Interviewer: A methionine sits partway along a helix of our target, a PadR family transcriptional regulator from Amygdalobacter, with small and polar residues around it.

The target sequence is: MGGDKTGMYYSVSAQLIECMILAIVAKADSYGYEISRSIKQVADIKESTLYPILKRLVNSSFLTTYEEEIQGRRRKYYHLTEEGQGQLAMLRSEWKTYRSVLDAIIVEGKTYDE

The starting design, a 92-residue minibinder, is: SSVEKRQLGPKSPAEQYAFLRLNIEAGLRARTKDEFEEAKYALWWLALLMGKYNGDPGLEEAAEMLRRSRTRRELDEAIRALSRALDALERR

Modelled complex:
Amino acid sequence: MGGDKTGMYYSVSAQLIECMILAIVAKADSYGYEISRSIKQVADIKESTLYPILKRLVNSSFLTTYEEEIQGRRRKYYHLTEEGQGQLAMLRSEWKTYRSVLDAIIVEGKTYDE
Amino acid sequence: SSVEKRQLGPKSPAEQYAFLRLNIEAGLRARTKDEFEEAKYALWWLALLMGKYNGDPGLEEAAEMLRRSRTRRELDEAIRALSRALDALERR
């Protein structure tokens, strides 16, 4: 029953986490707890890893932040900038290449020779 | 000593050229609105970063053409300008 409880066998790199964060926020502005919950559905990530990545994305101008009060609770929301849209498009292209190479080796048993 | 080229993430300059050409191919093959927009954003961002990194006005001009393109024809024109700028940069 090794993989049936939503835990992932493979670890996830910081670059892939960056891509997931940008993709989540591209769909709708979001806040840290909501982003964390979404990512934890598919990756075993610690808060100590997630929040520094969010901070870096803001410092790089891929995300901006604003605060909103909902039901008496103040939340820091993240919004995808135009630069963030560019970065996400680039990262999606990287992911497509990466997936193809992994599938060719893992699923199809191909070797990549020169 | 010459100005040290800065890496745009984990890729070497040669790998970045190949990656940009891969995205050029995707842009030329784009058929849906989503494919068009995705390729446009990726190409714009890559051209801008490489242009600023190398101090290359040809890449920066291509990036601006990509940014303002709205039609298939305008995107194709921008891609051709980008390809020419990239070819020139690789020869240096």
């Amino acid at each position: 029953m090794g993989g049936d409880k939503t835990g992932m066998y493979y670890s996830v790199s910081a670059q892939l986490i960056e891509c997931m964060i940008l993709a989540i926020v591209a769909k709708a502005d979001s806040y840290g707890y909501e982003i964390s919950r979404s990512i934890k559905q598919v990756a075993d990530i610690k808060e100590s890893t997630l929040y520094p990545i969010l901070k870096r994305l803001v410092n790089s101008s891929f995300l901006t932040t604003y605060e909103e009060e909902i039901q008496g609770r103040r939340r820091k929301y993240y919004h995808l900038t135009e630069e963030g849209q560019g970065q996400l498009a680039m990262l999606r292209s990287e992911w497509k290449t990466y997936r193809s190479v992994l599938d060719a080796i893992i699923v199809e048993g191909k070797t990549y020779d020169e | 000593s010459s100005v040290e080229k800065r890496q745009l993430g984990p890729k070497s300059p040669a790998e970045q050229y190949a990656f940009l050409r891969l995205n050029i191919e995707a842009g030329l093959r784009a058929r849906t609105k989503d494919e068009f927009e995705e390729a446009k954003y990726a190409l714009w961002w890559l051209a801008l970063l490489m242009g600023k990194y190398n101090g290359d006005p040809g890449l920066e001009e291509a990036a601006e053409m990509l940014r303002r393109s709205r039609t298939r024809r305008e995107l194709d024109e921008a891609i051709r300008a980008l390809s020419r700028a990239l070819d020139a940069l690789e020869r240096r």

What is our evidence for how they meet?

Designer: Every structure and outcome here is computed, and none has been tested experimentally. The starting design has no reliable predicted placement on the target, around that methionine, Met90, or elsewhere. Each mutant is compared with the parent, meaning the best design so far.

Interviewer: What does E37R do, in the binder's third helix?

Designer: The modelled interaction gets much stronger. The binder now takes up a defined position, with Arg37 hydrogen bonding to the target's Gln85. Arginine is long and can donate hydrogen bonds, and it may also suit this glutamate-rich stretch of the target better than another negative charge. This mutant becomes the parent.

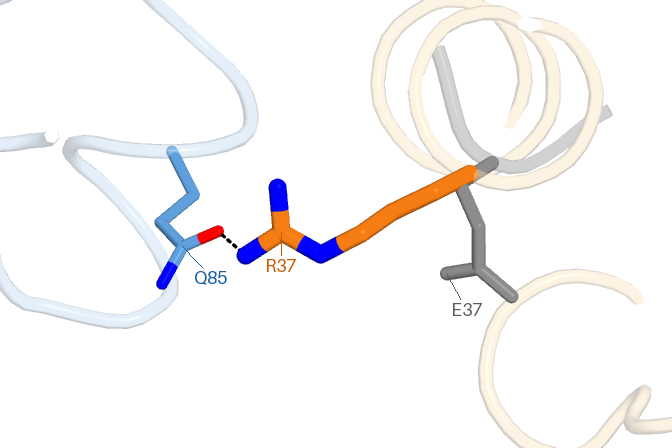
E37R beside target Gln85, with the old side chain in gray, the new one in orange and the target in blue. The close-ups each come from a single predicted structure, whose polar contacts are dashed; a bond that most other predictions lack is treated as absent in the text.

Interviewer: How about Y41F together with R67K?

Designer: That is a large predicted loss. In the parent, Tyr41 lies against the target's Gln85 and Gly86, while Arg67, on the fourth helix, forms a salt bridge with target Glu82. The mutant keeps the ring and the charge, yet cannot be placed reliably. Either mutation could be responsible.

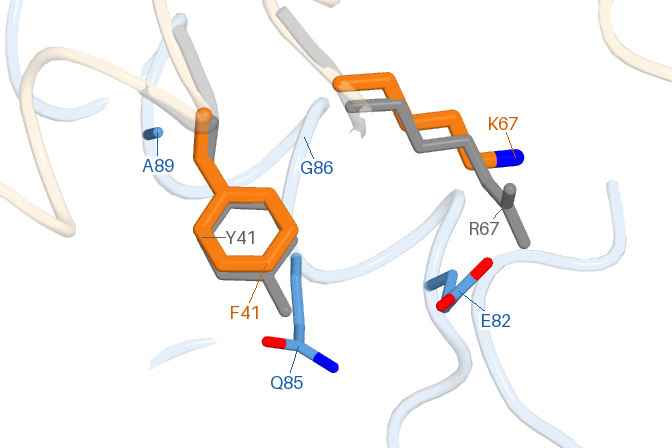
Y41F and R67K with target Glu82, Gln85, Gly86 and Ala89.

Interviewer: And W44H, on the third helix?

Designer: It makes a far poorer predicted binder. Trp44 covers the target's Glu82, Glu83 and Gly86, and with histidine no convincing complex forms. Glycine leaves the helix backbone exposed, and a broad indole probably covers that surface better than a small polar ring.

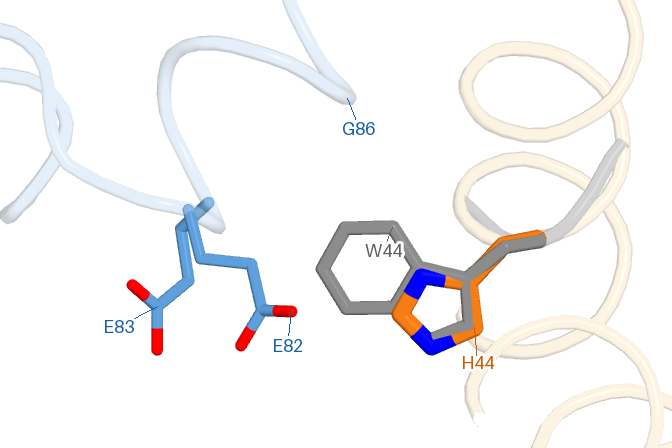
W44H overlaid on the parent's pose, with target Glu82, Glu83 and Gly86.

Interviewer: What happens with Y41Q?

Designer: It is expected to reduce affinity sharply. The tyrosine's packing against target Gln85 and Gly86 goes, along with any definite binding position. Flexible, polar glutamine may offer too little hydrophobic surface here.

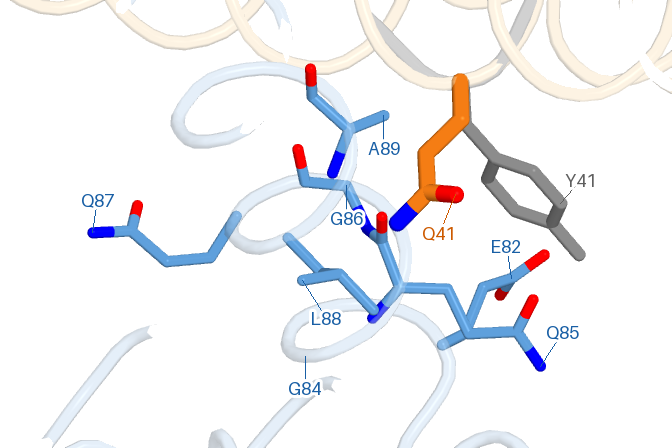
Y41Q overlaid on the parent's pose, near target Gln85, Gly86 and Ala89.

Interviewer: On the second helix, what comes of F19L with N23H?

Designer: The modelled interaction weakens greatly. The parent's Phe19 rests on target Met90, Ser93 and Glu94, and its Asn23 hydrogen bonds to that same serine. The mutant's position is uncertain. Leucine may cover less surface, or histidine may miss the hydrogen bond, but the pair doesn't separate these possibilities.

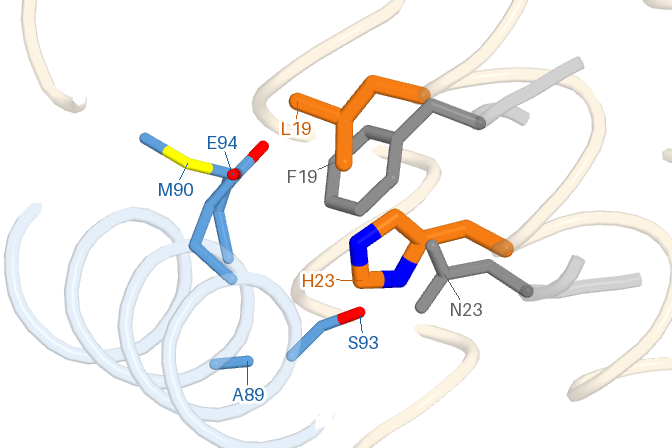
F19L and N23H with target Ala89, Met90, Ser93 and Glu94.

Interviewer: Suppose L22K is combined with Y41F?

Designer: Predicted binding falls steeply. The binder's Leu22 only grazes target Ser93 and Thr97, while its Tyr41 packs against Gln85 and Gly86, and the mutant has no dependable fit. Both mutants containing Y41F fare badly, which casts suspicion on it, but each carries another mutation.

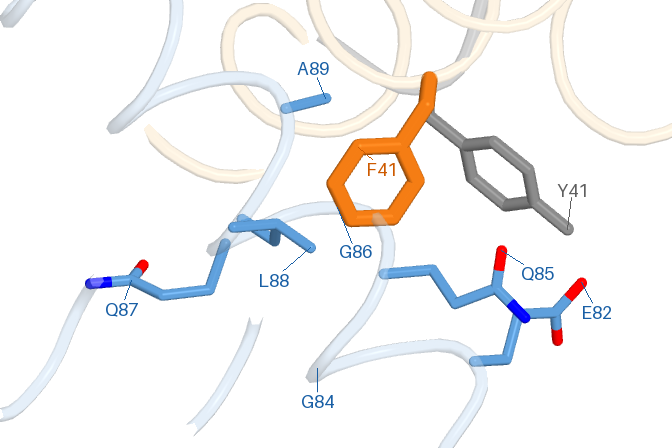
Y41F overlaid on the parent's pose, near target Gln85, Gly86 and Ala89.

Interviewer: What about A42K, back on the third helix?

Designer: A large predicted loss follows. Ala42 sits against the target's Ala89, and with lysine the binder finds no clear position. Two alanines let helices approach closely, so there is probably little room for a long, charged side chain.

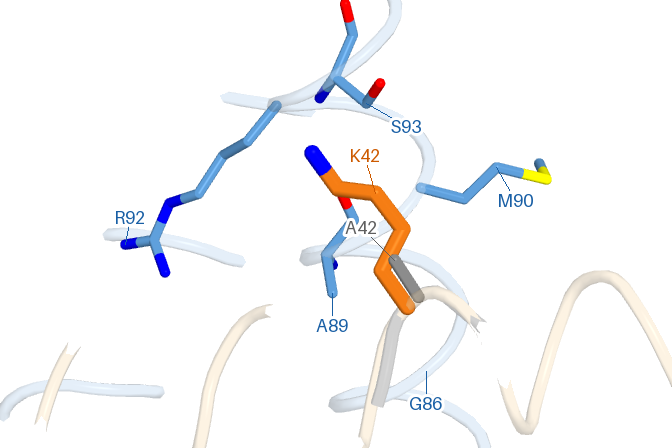
A42K overlaid on the parent's pose, near target Ala89, Met90 and Arg92.

Interviewer: And E38F with A42M?

Designer: This is a much poorer predicted binder, with no trustworthy placement. In the parent, Glu38 and Ala42 both touch target Ala89, and the glutamate forms a salt bridge with target Arg92. Phenylalanine cannot make that bridge, and methionine may crowd the alanine's space. Either could be enough.

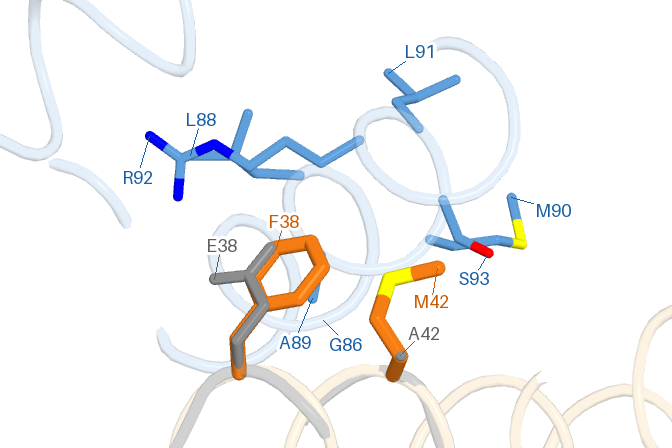
E38F and A42M overlaid on the parent's pose, near target Ala89 and Arg92.

Interviewer: How does Y41H fare alongside R67Y?

Designer: The pair is expected to reduce affinity greatly. It replaces both the tyrosine lying on target Gln85 and Gly86 and the arginine paired with target Glu82, and the complex becomes ill defined. A more polar ring and a missing positive charge are both plausible causes.

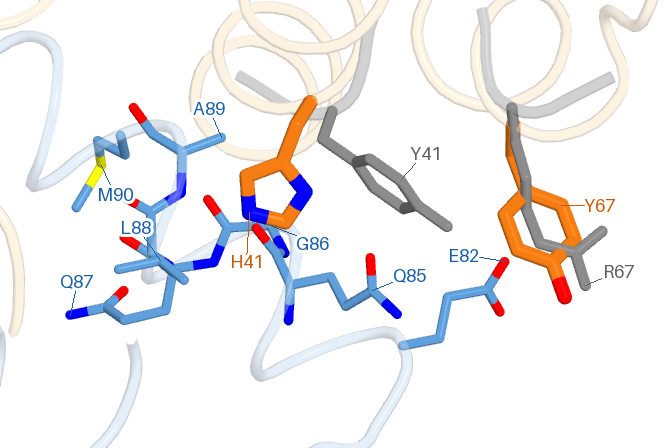
Y41H and R67Y overlaid on the parent's pose, near target Glu82, Gln85 and Gly86.

Interviewer: What do K11H and L46V do together?

Designer: They leave the modelled interaction far weaker. Lys11, in a binder loop, makes a salt bridge with target Glu94, and Leu46, on the third helix, touches target Met90. The mutant doesn't settle into a clear position. Histidine is mostly uncharged and valine is shorter than leucine, so both contacts may suffer.

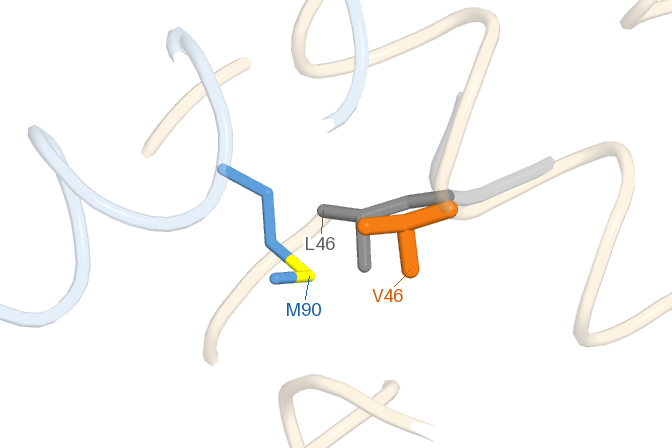
L46V beside target Met90.

Interviewer: What about R31E with L46I?

Designer: That gives a predicted gain. Ile46 packs against target Met90 as leucine does, and the binder's Leu49 now reaches the methionine too. Binder position 31, in a loop, makes no consistent target contact as arginine or glutamate. Improved packing is a reasonable inference, though the charge reversal might help indirectly. Both mutations join E37R in the new parent.

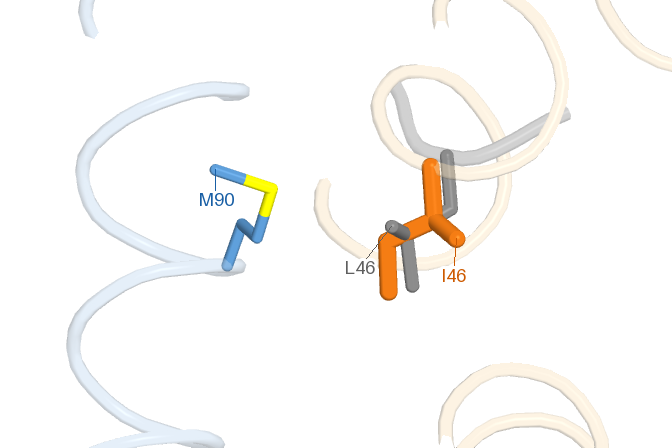
L46I beside target Met90.

Interviewer: And L22H, on the second helix?

Designer: Predicted binding is essentially unchanged. Histidine, like leucine, just brushes the target's Ser93 and Thr97, which suggests a peripheral position with little to contribute. The parent keeps Leu22.

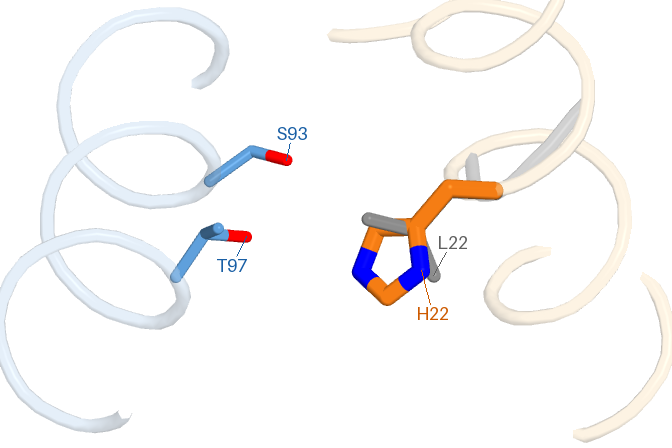
L22H with target Ser93 and Thr97.

Interviewer: What does Y41H do on its own?

Designer: It produces a far poorer predicted binder. In this parent, Tyr41 both packs against target Gln85 and hydrogen bonds to it, whereas histidine yields no reliable complex. As with glutamine, a smaller and more polar side chain seems a poor substitute.

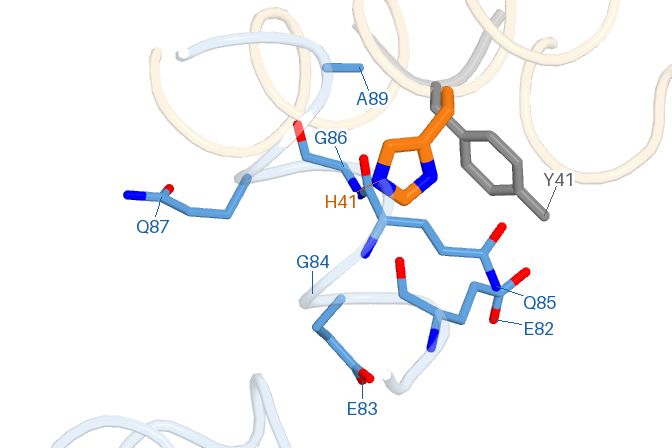
Y41H overlaid on the parent's pose, near target Gln85 and Gly86.

Interviewer: How about E38R with R67M?

Designer: The predicted loss is large, and the binder's placement becomes doubtful. The parent's Glu38 touches target Ala89 and pairs with Arg92, while its Arg67 lies along target Glu82 and pairs with it. Neither salt bridge is possible in the mutant, and the new arginine may repel Arg92. Their separate costs remain unknown.

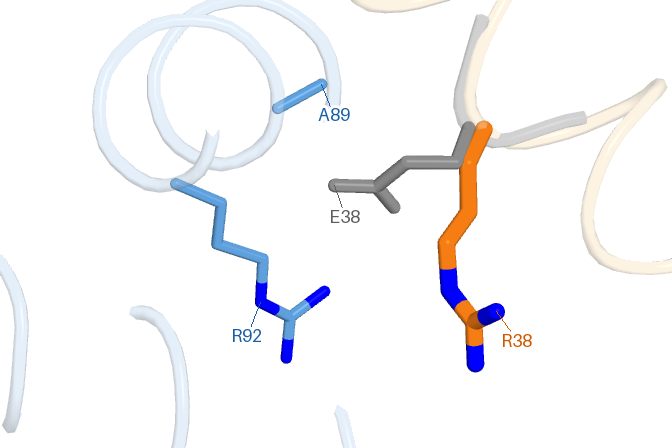
E38R overlaid on the parent's pose, with target Ala89 and Arg92.

Interviewer: And K11Y with I46M?

Designer: The modelled interaction gets much weaker, with no well-defined complex. Tyrosine cannot replace the binder lysine's salt bridge to target Glu94, and methionine may fit target Met90 less neatly than isoleucine. Both mutants lacking Lys11 do poorly, but both also alter position 46, so the lysine's role is not isolated.

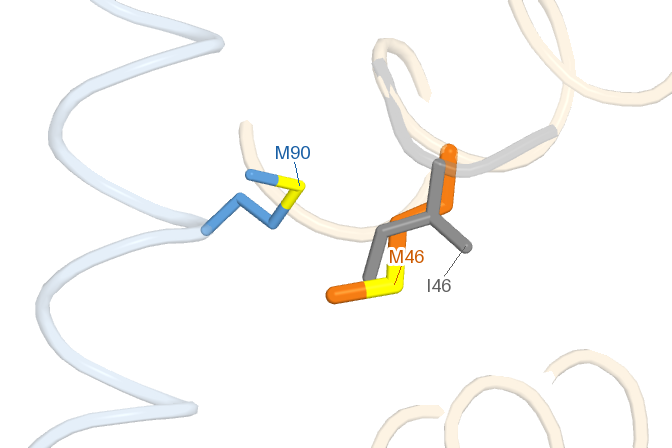
I46M beside target Met90.

Interviewer: What comes of Q7Y, on the first helix, with Y41L?

Designer: Together they are expected to enhance affinity, and both are kept. The parent's Gln7 hydrogen bonds to target Gln87, whereas Tyr7 lies against target Met90 and Glu94 and hydrogen bonds to the latter. Leu41 retains the packing on target Gln85 without the hydrogen bond, and the binder's Val3 gains contact with target Phe62. So position 41 can do without a ring or hydroxyl in this setting, though Tyr7 could be offsetting a cost there.

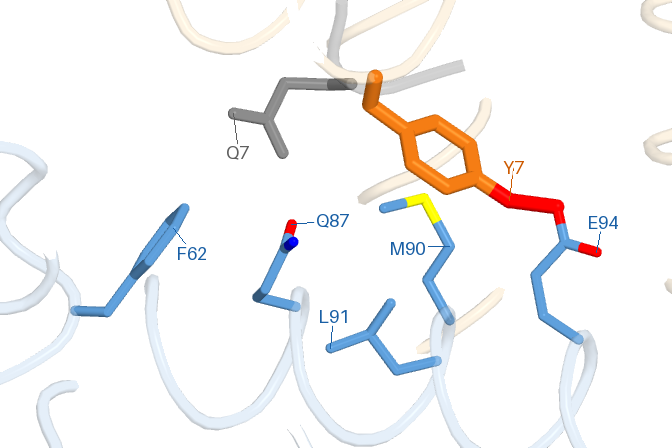
Q7Y with target Phe62, Gln87, Met90, Leu91 and Glu94.

Interviewer: Which design ranks highest overall?

Designer: The one carrying Q7Y, R31E, E37R, Y41L and L46I. It is a far better predicted binder than the start, and its interface is modelled with confidence.

Its sequence is: SSVEKRYLGPKSPAEQYAFLRLNIEAGLRAETKDEFREAKLALWWIALLMGKYNGDPGLEEAAEMLRRSRTRRELDEAIRALSRALDALERR

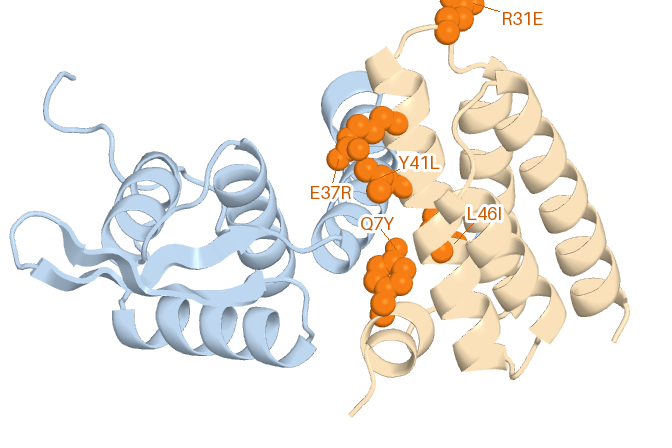
The whole final complex, with the target in pale blue, the binder in pale orange and side chains that differ from the start as orange spheres.

Interviewer: So what does this target want from a binder?

Designer: The predictions favor hydrophobic cover around target Met90, supplied by the binder's Tyr7, Phe19, Trp45, Ile46 and Leu49. Trp45 also reaches target Phe62 and hydrogen bonds to Gln87, although no mutant tests it. Along the target helix, they favor a broad ring at binder position 44 over Gly86, a small side chain at 42 opposite Ala89, and tyrosine at 41 against Gln85, or leucine there when accompanied by Tyr7.

Around that core, they favor matched polar partners. Binder Arg37, facing target Gln85, has the clearest individual support. The binder's Lys11, Glu38 and Arg67 pair with the target's Glu94, Arg92 and Glu82 respectively, and its Asn23 hydrogen bonds to target Ser93, though these are tested only in double mutants.

On this evidence, avoid glutamine or histidine at binder position 41, a small polar ring at 44, a long charged side chain at 42 and glutamate at 37, and be wary of giving up the salt bridges.